The target is a nuclear transport factor 2 family protein from an unclassified Rhodoblastus, possibly a single domain of it: MQSDDALHRLGAVDREMIEHRLRTIFERRAEGDIPGMLEYAAEDILYSTRGNWTLYPFVQTVRGKEAVRKILATVDVMYENFGSNIHELVIDGDRAALHRTSHLRNRGTGERIAIDVCDFARFRDGLIVEFAEYPDSAALMR

The starting binder is a nanobody: QVQLVESGGGLVQAEGSLRLSCLVSGDTSGVIVMGWYRQAPGKQREFVARIFEDGDTDYADSVRGRFTISKDNSKKTLYLQMGSLQPEDTAVYYCRLRGYGDYWGQGTQVTVSS

Predicted structure:
């Protein structure tokens, strides 16, 4: 009984922490605060962007905070990020899935872009160890 | 070229309500997002709410369900309806507009007494 109650309470706390950290990451993304986003990333984080690589040049998988920092900084050279609206967030244990609309501007063309993105994340000890995003690659060509 | 002027701040009792306004002047053709931020004494400025040109909204966890952001494009005004106010909501509230540029208002004080 006691151990089951403690495990249940820990699970509820973990869910709140996971949701808060994910929402905070996207808030910090909107502010251009890449160091702040990476505060919640494990040193050996596995990060991927999936989709049609012929449409979006950042489709790749990398490991480590520094590799993620470089990708995010390079994306920021091409696109200005204004934040995301999270429509749905599902948390099951140490895993999360979310659907969001990301609001961007192509710095080269000036075009405003709203793209749907689905993400999957896995946490360990409060840090993200895996993060995979699946953006609408065709929207990014605009 | 864009100016933002906040109004509607003041002293309010806990559990009370206030509506903040932000009047936008100048060329707004490049707007992508407008929002509210706040700064309590001794703390860093924090995000409160934002609204995108397509009407999508986003809120900080601390205000979700209590605050509502909206805009009236014909009046060039951004609003923040604040309900169920608590002393922790005491801060200077700033309007922000982002697009071709990044513009901030001067802020309006909100003080929530217990």
């Amino acid at each position: 009984m006691q151990s089951d109650d403690a495990l249940h309470r820990l699970g509820a706390v973990d869910r709140e922490m996971i949701e808060h950290r994910l929402r905070t990451i996207f808030e910090r993304r909107a502010e251009g605060d890449i160091p702040g986003m990476l505060e919640y990333a494990a040193e050996d984080i596995l990060y991927s962007t999936r989709g049609n690589w012929t449409l979006y040049p950042f489709v790749q998988t990398v490991r480590g905070k520094e590799a993620v920092r470089k990708i995010l900084a390079t994306v920021d050279v091409m696109y200005e990020n204004f934040g995301s609206n999270i429509h749905e967030l599902v948390i099951d244990g140490d895993r999360a899935a979310l659907h969001r609309t990301s609001h961007l501007r192509n710095r080269g063309t000036g075009e405003r872009i709203a793209i749907d993105v689905c993400d999957f994340a896995r946490f360990r000890d409060g840090l993200i160890v895996e993060f995979a995003e699946y953006p609408d690659s065709a929207a990014l060509m605009r | 070229q864009v100016q933002l002027v906040e109004s509607g701040g003041g002293l309010v009792q806990a559990e009370g309500s206030l509506r903040l306004s932000c009047l936008v002047s100048g060329d707004t053709s490049g707007v992508i997002v407008m929002g509210w931020y706040r700064q309590a004494p001794g703390k860093q400025r924090e995000f409160v709410a934002r609204i995108f040109e397509d009407g999508d909204t986003d809120y900080a966890d601390s205000v979700r369900g209590r605050f509502t952001i909206s805009k009236d494009n014909s009046k060039k005004t951004l609003y923040l309806q604040m309900g169920s106010l608590q002393p922790e909501d005491t801060a200077v509230y700033y309007c922000r507009l982002r697009g071709y540029g990044d513009y901030w208002g001067q802020g309006t004080q909100v003080t929530v007494s217990s």

The site spans a helical stretch of the target, including Glu27 and Glu31, and strands bearing Phe82, Asn85, His103, Arg105 and Arg112. Nanobody residues are numbered sequentially along the chain. All structures and binding effects here are computed, and none is measured. Each design is made from the best design so far and compared with it.

The binder's Phe52, in CDR2, rests against the target's Phe82, Gly83, Ser84 and His103. Is leucine in its place worth having?

Probably not; binding is predicted to fall. No reliable bound arrangement emerges, so the new contacts are unknown. Leucine may be a poor stand-in for a flat ring on this strand surface.

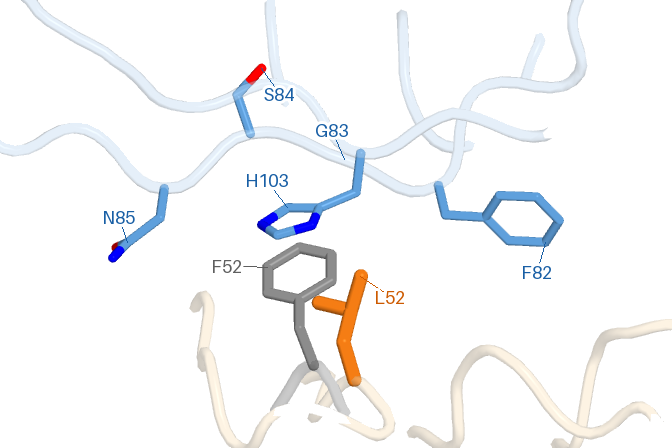
Leucine in place of Phe52 near target Phe82 and His103, with the old side chain gray, the new one orange and target residues blue. Only one of the repeated predictions is pictured each time, with dashes for its possible hydrogen bonds; the text follows the consensus of the predictions, so the two can differ.

The binder's Ile32, in CDR1, lies against target Phe82, Arg105 and Arg112, while its Asp54, in CDR2, grazes His103. Do glutamine in place of Ile32 and methionine in place of Asp54 raise binding?

They don't; predicted binding is about flat, and neither is kept. Gln32 still meets Phe82 and Arg112 but leaves Arg105, and Met54 finds no lasting partner. Elsewhere, hydrogen bonds shift, perhaps balancing out.

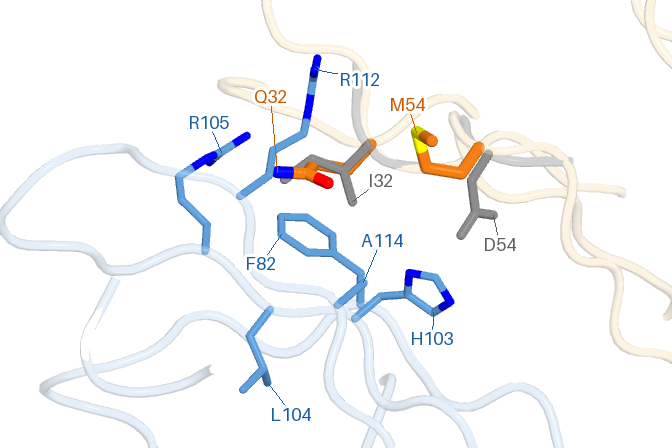
Glutamine in place of Ile32 and methionine in place of Asp54, near target Phe82, His103, Arg105 and Arg112.

The binder's Arg50, in CDR2, forms a salt bridge with target Glu31, and the backbone of its Gly99, in CDR3, hydrogen-bonds to Arg105. Weaker or stronger with histidine in place of Arg50 and methionine in place of Gly99?

Much weaker, by prediction, with no dependable placement on the target. Losing the charge or crowding the loop could each be responsible; this design cannot separate them.

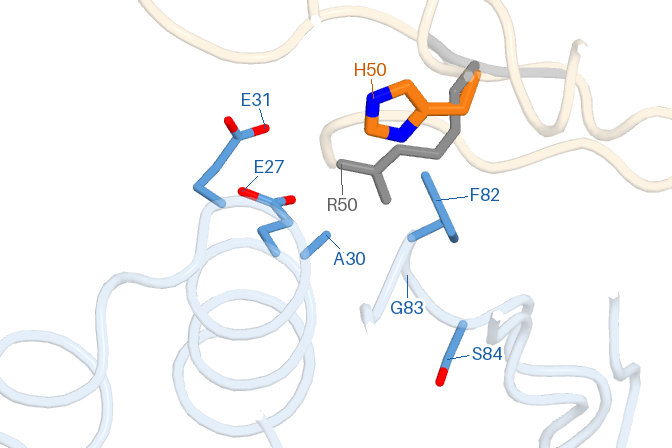
Histidine in place of Arg50, overlaid on the earlier design's pose near target Glu27 and Glu31.

The binder's Glu53, in CDR2, only brushes target Arg112. Is aspartate in its place worthwhile?

Probably, yes. A large gain is predicted, and this becomes the best design so far. Asp53 makes a salt bridge with Arg112, suggesting that the shorter side chain positions the same charge better. The binder's Thr57 also gains a backbone hydrogen bond to Asn85, although Val31 loses its bond to Arg112 and Arg50 parts from Glu31.

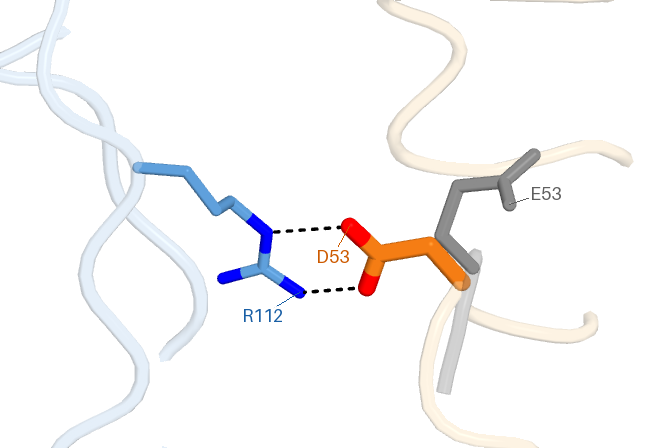
Aspartate in place of Glu53, beside target Arg112.

The binder's Arg50 now pairs with target Glu27. Does histidine in place of Arg50, on its own, raise binding?

It doesn't; predicted binding drops sharply, and no trustworthy complex forms. Histidine is shorter and mostly uncharged, so it probably cannot replace arginine beside the helix's glutamates.

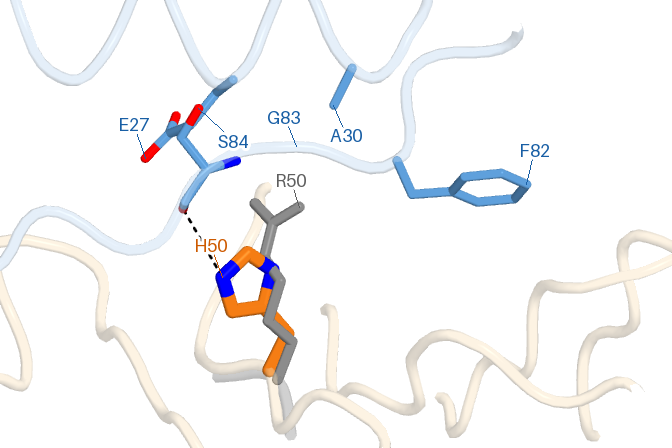
Histidine in place of Arg50, near target Glu27 and Phe82.

The binder's Asp56, in CDR2, sits against target Asn85. Weaker or stronger with leucine in its place?

Neither, as modelled, so aspartate stays. Leu56 touches both Asn85 and His87, and the binder's Arg50 regains Glu31. However, its Asp61 loses a salt bridge to Arg23 and Gly99 loses its bond to Arg105, so the changes may cancel.

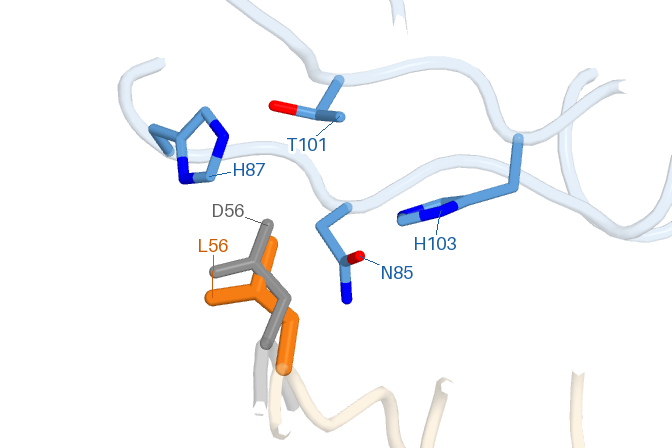
Leucine in place of Asp56, near target Asn85 and His87.

The binder's Gly99 reaches target Arg105 through its backbone. Is arginine in place of Gly99 worth it?

Probably not; weaker binding is expected. The backbone bond survives, but the binder's Phe52 slips off Gly83. A bulky positive side chain near Arg105 may be unwelcome, or the loop may need glycine's flexibility.

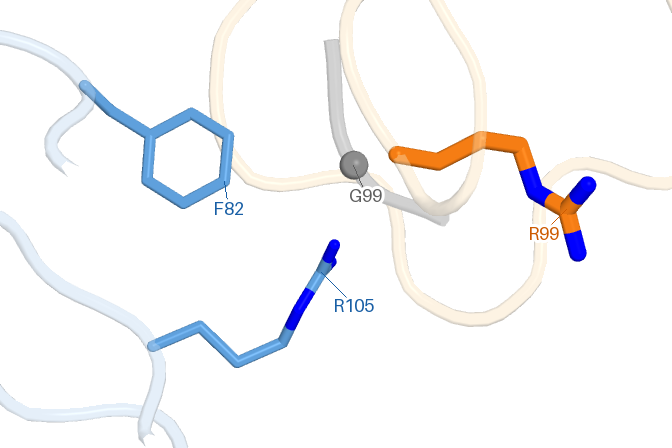
Arginine in place of Gly99, near target Phe82 and Arg105.

In CDR2, the backbone of Thr57 hydrogen-bonds to target Asn85, while Asp58 touches Asn85 and lies near the similarly charged Glu27. Do valine in place of Thr57 and alanine in place of Asp58 raise binding?

They do, by prediction, and both are carried forward. The contacts with Asn85 persist, though the binder's Phe52 leaves Gly83. Relief of repulsion from Glu27 is a plausible reason, but neither substitution is tested alone.

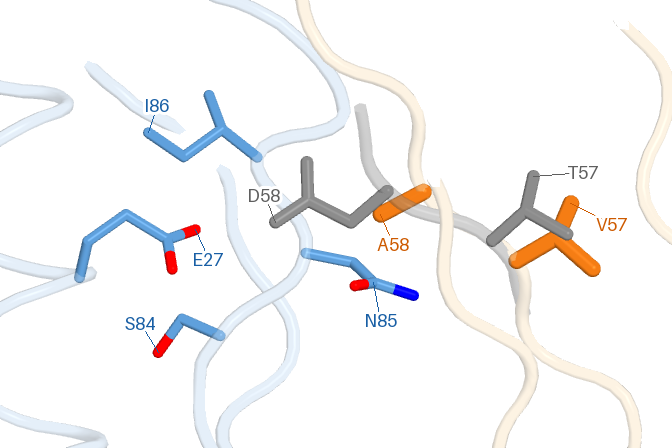
Valine in place of Thr57 and alanine in place of Asp58, near target Glu27 and Asn85.

The binder's new Ala58 lies against target Asn85. Weaker or stronger with serine in its place?

Neither; little change is predicted, and alanine stays. Ser58 makes the same contact, suggesting that either small, neutral side chain will serve.

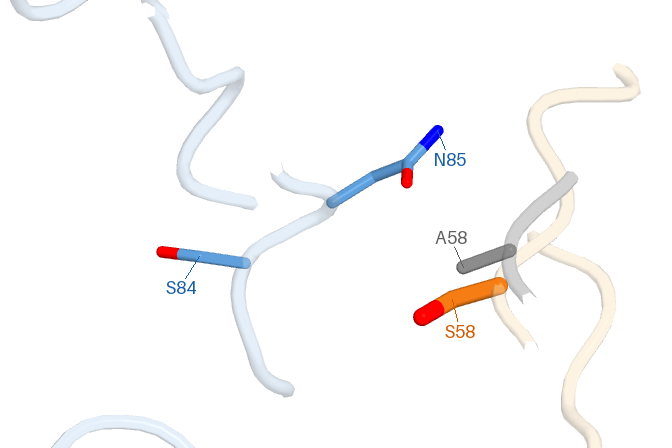
Serine in place of Ala58, near target Ser84 and Asn85.

The binder's Phe52 currently touches target Phe82 and His103. Is valine in its place worthwhile?

Probably not; the prediction is for weaker binding. Val52 keeps His103 but loses Phe82. The binder's Arg50 gains a hydrogen bond to Asn85 as Val57 loses one. As with leucine, a smaller aliphatic group seems unable to cover the surface that the ring does.

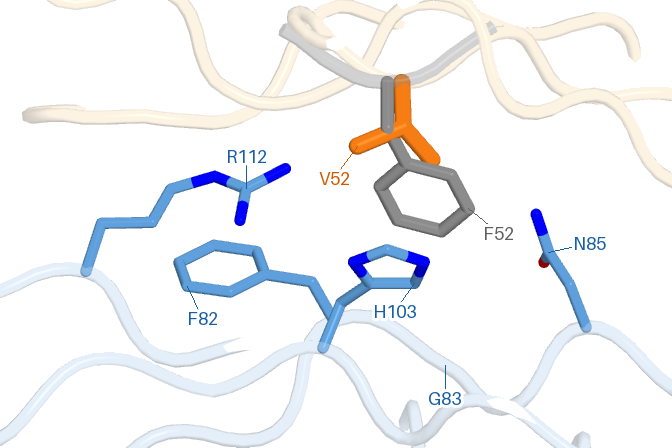
Valine in place of Phe52, near target Phe82 and His103.

In CDR3, Gly99 bonds to target Arg105 through its backbone, and Tyr100 leans on the same arginine. Do threonine in place of Gly99 and phenylalanine in place of Tyr100 raise binding?

They don't; computed binding falls steeply. Both contacts remain, so they don't explain the loss. A branched residue at 99 might strain the loop, but the missing tyrosine hydroxyl could also matter.

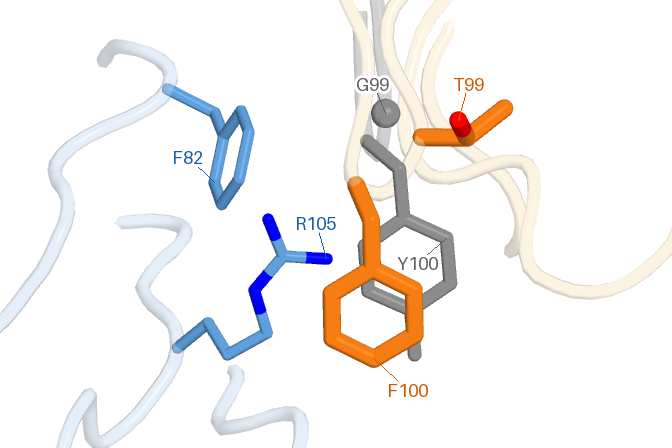
Threonine in place of Gly99 and phenylalanine in place of Tyr100, near target Phe82 and Arg105.

The binder's Ile32 lies against target Phe82, Arg105 and Arg112, and its Asp54 skims His103, Arg112 and Ala114. Weaker or stronger with leucine in place of Ile32 and tyrosine in place of Asp54?

Far weaker, in the prediction, with no convincing bound structure. Altered branching at 32 or a large ring at 54 might disturb the fit, but the cause is unresolved.

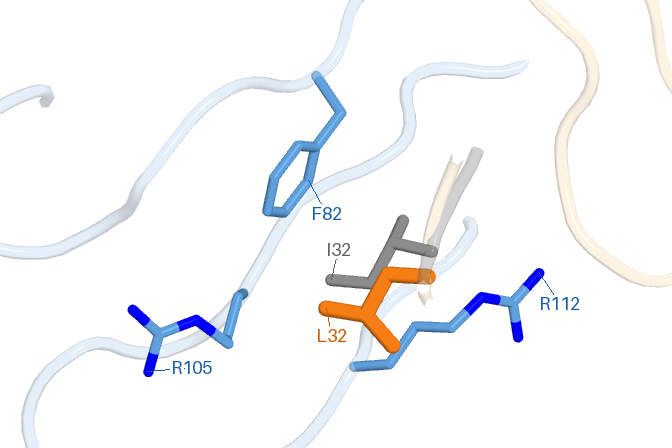
Leucine in place of Ile32, near target Phe82, Arg105 and Arg112.

The binder's Asp56 now touches and hydrogen-bonds to target Asn85 and His103. Is asparagine in its place worth it?

Probably, yes. A gain is predicted, making this the best design so far. Asn56 merely rests on Asn85, and Val57 loses its backbone bond there, but the binder's Arg50 and Tyr37 engage Glu31 more fully and Phe52 returns to Gly83. Leucine also removed the charge without helping, so asparagine's size and polarity may matter too.

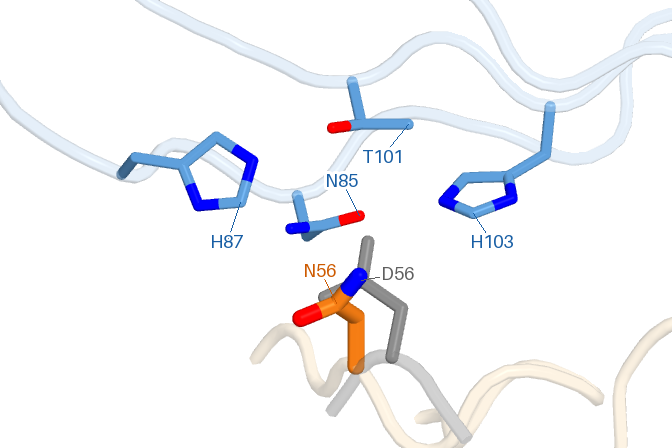
Asparagine in place of Asp56, near target Asn85 and His103.

The binder's Asn56 touches target Asn85, and its Arg96, in CDR3, forms a salt bridge with Glu31. Do glutamine in place of Asn56 and glycine in place of Arg96 raise binding?

They don't; a large drop is predicted. Gln56 hydrogen-bonds to Asn85 and His87, but Gly96 makes no sustained contact. The binder's Tyr37 also loses Glu31, and Gly99 its bond to Arg105. Weakening the hold on Glu31 is a likely cause, though the substitutions are not separated.

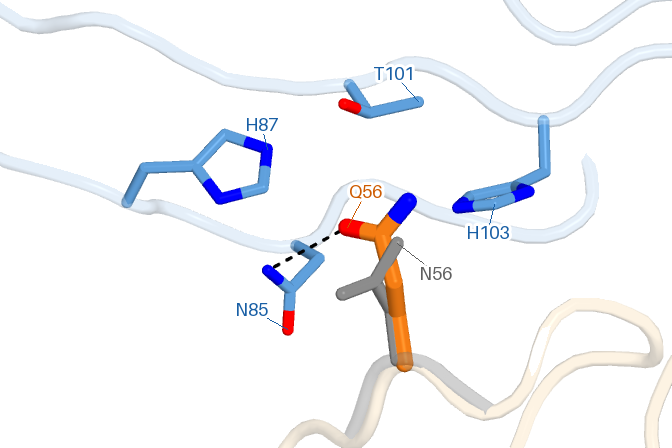
Glutamine in place of Asn56, near target Asn85 and His87.

Beside the Arg96 salt bridge to target Glu31, the binder's Arg98 pairs with Glu80, hydrogen-bonds to the backbones of Ala30 and Asn81, and lies on Phe82. Weaker or stronger with lysine in place of Arg96 and serine in place of Arg98?

Much weaker, as modelled. Lys96 hardly reaches Glu31 despite its charge, and Ser98 retains only Phe82. Arginine's length and broad hydrogen-bonding tip may matter at either position or both.

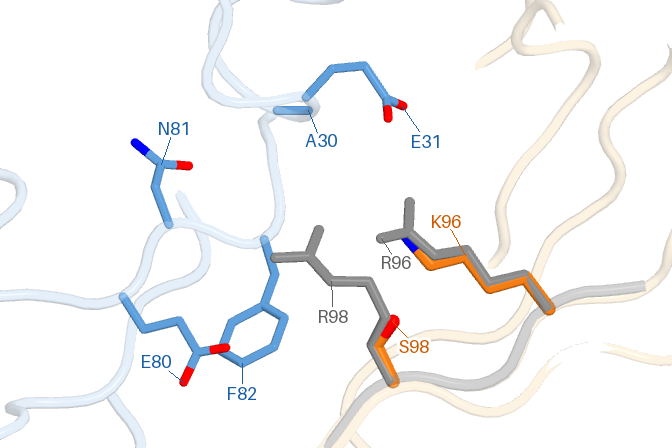
Lysine in place of Arg96 and serine in place of Arg98, near target Glu31, Glu80 and Phe82.

The binder's Gly30, in CDR1, has no lasting contact, and its Tyr100 now only grazes target Arg105. Are aspartate in place of Gly30 and glycine in place of Tyr100 worth having?

Probably, yes. Stronger binding is predicted, and both are kept. Asp30 forms a salt bridge with Arg105, which Gly100 still brushes. The new charge pair could explain the gain, although removing the ring may contribute.

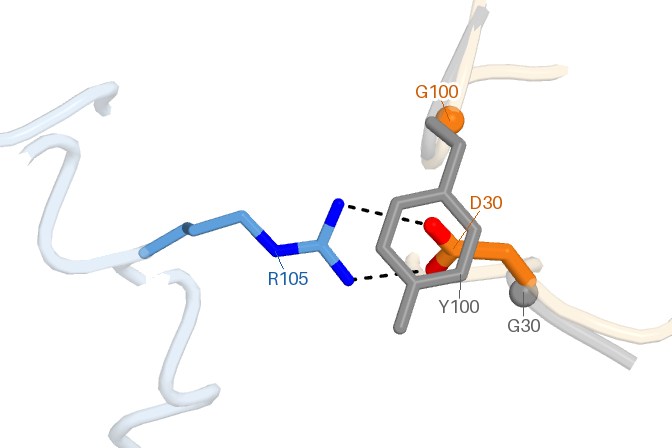
Aspartate in place of Gly30 and glycine in place of Tyr100, beside target Arg105.

The binder's Val57 lightly touches target Asn85, while its Arg98 engages Ala30, Glu80, Asn81 and Phe82. Do leucine in place of Val57 and glutamine in place of Arg98 raise binding?

They don't; predicted binding is far lower. Leu57 stays peripheral, and Gln98 keeps only Phe82. The binder's Asp30 switches from Arg105 to Arg112, and Gly99 loses Arg105 too. The loss of Arg98's polar network is the likelier cause, though it is not isolated.

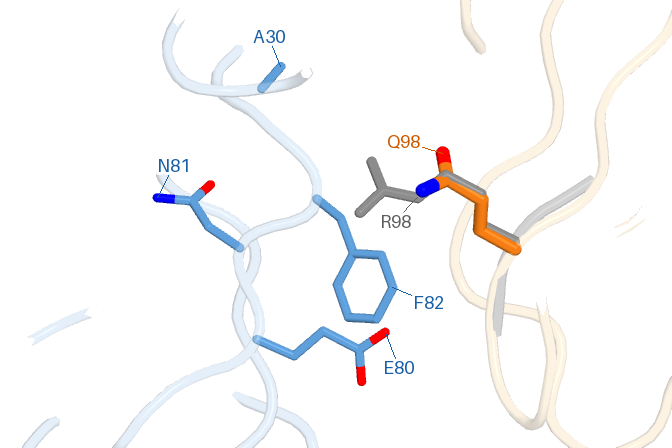
Glutamine in place of Arg98, near target Ala30, Glu80, Asn81 and Phe82.

The best design overall carries Asp30, Asp53, Asn56, Val57, Ala58 and Gly100. It has a confidently modelled interface and is predicted to bind far better than the start: QVQLVESGGGLVQAEGSLRLSCLVSGDTSDVIVMGWYRQAPGKQREFVARIFDDGNVAYADSVRGRFTISKDNSKKTLYLQMGSLQPEDTAVYYCRLRGGGDYWGQGTQVTVSS

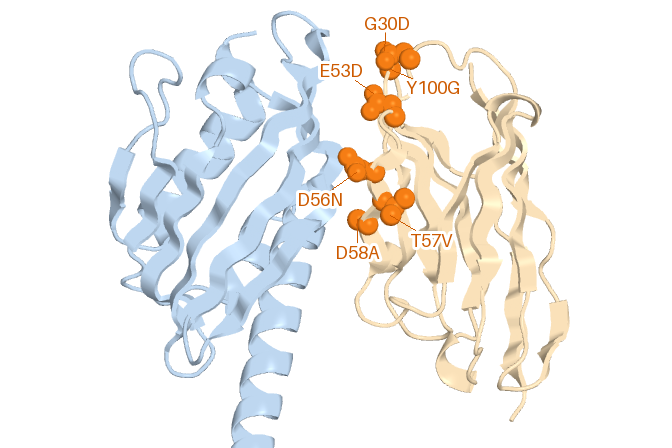
The final complex, with the target pale blue, the binder pale orange and side chains that differ from the start as orange spheres.

The predictions favor a binder that matches the target's two charged regions. Facing Glu27, Glu31 and Glu80, they favor arginines at binder positions 50, 96 and 98, supported by framework Tyr37 and Phe47. Only Arg50 is tested alone, but every design replacing one of these arginines fares much worse. Facing Arg112 and Arg105, they favor short acidic side chains: clearly Asp53, and more tentatively Asp30.

Between these regions, target Phe82 is covered by the binder's aromatic Phe52, with Ile32 and Val33 alongside. Near target Asn85, the predictions favor asparagine at 56 and a small neutral residue at 58, while glycine at 99 supplies a backbone bond to Arg105. They argue against shrinking Phe52, giving up the arginines or adding a side chain at 99, and probably against placing negative charge beside Glu27.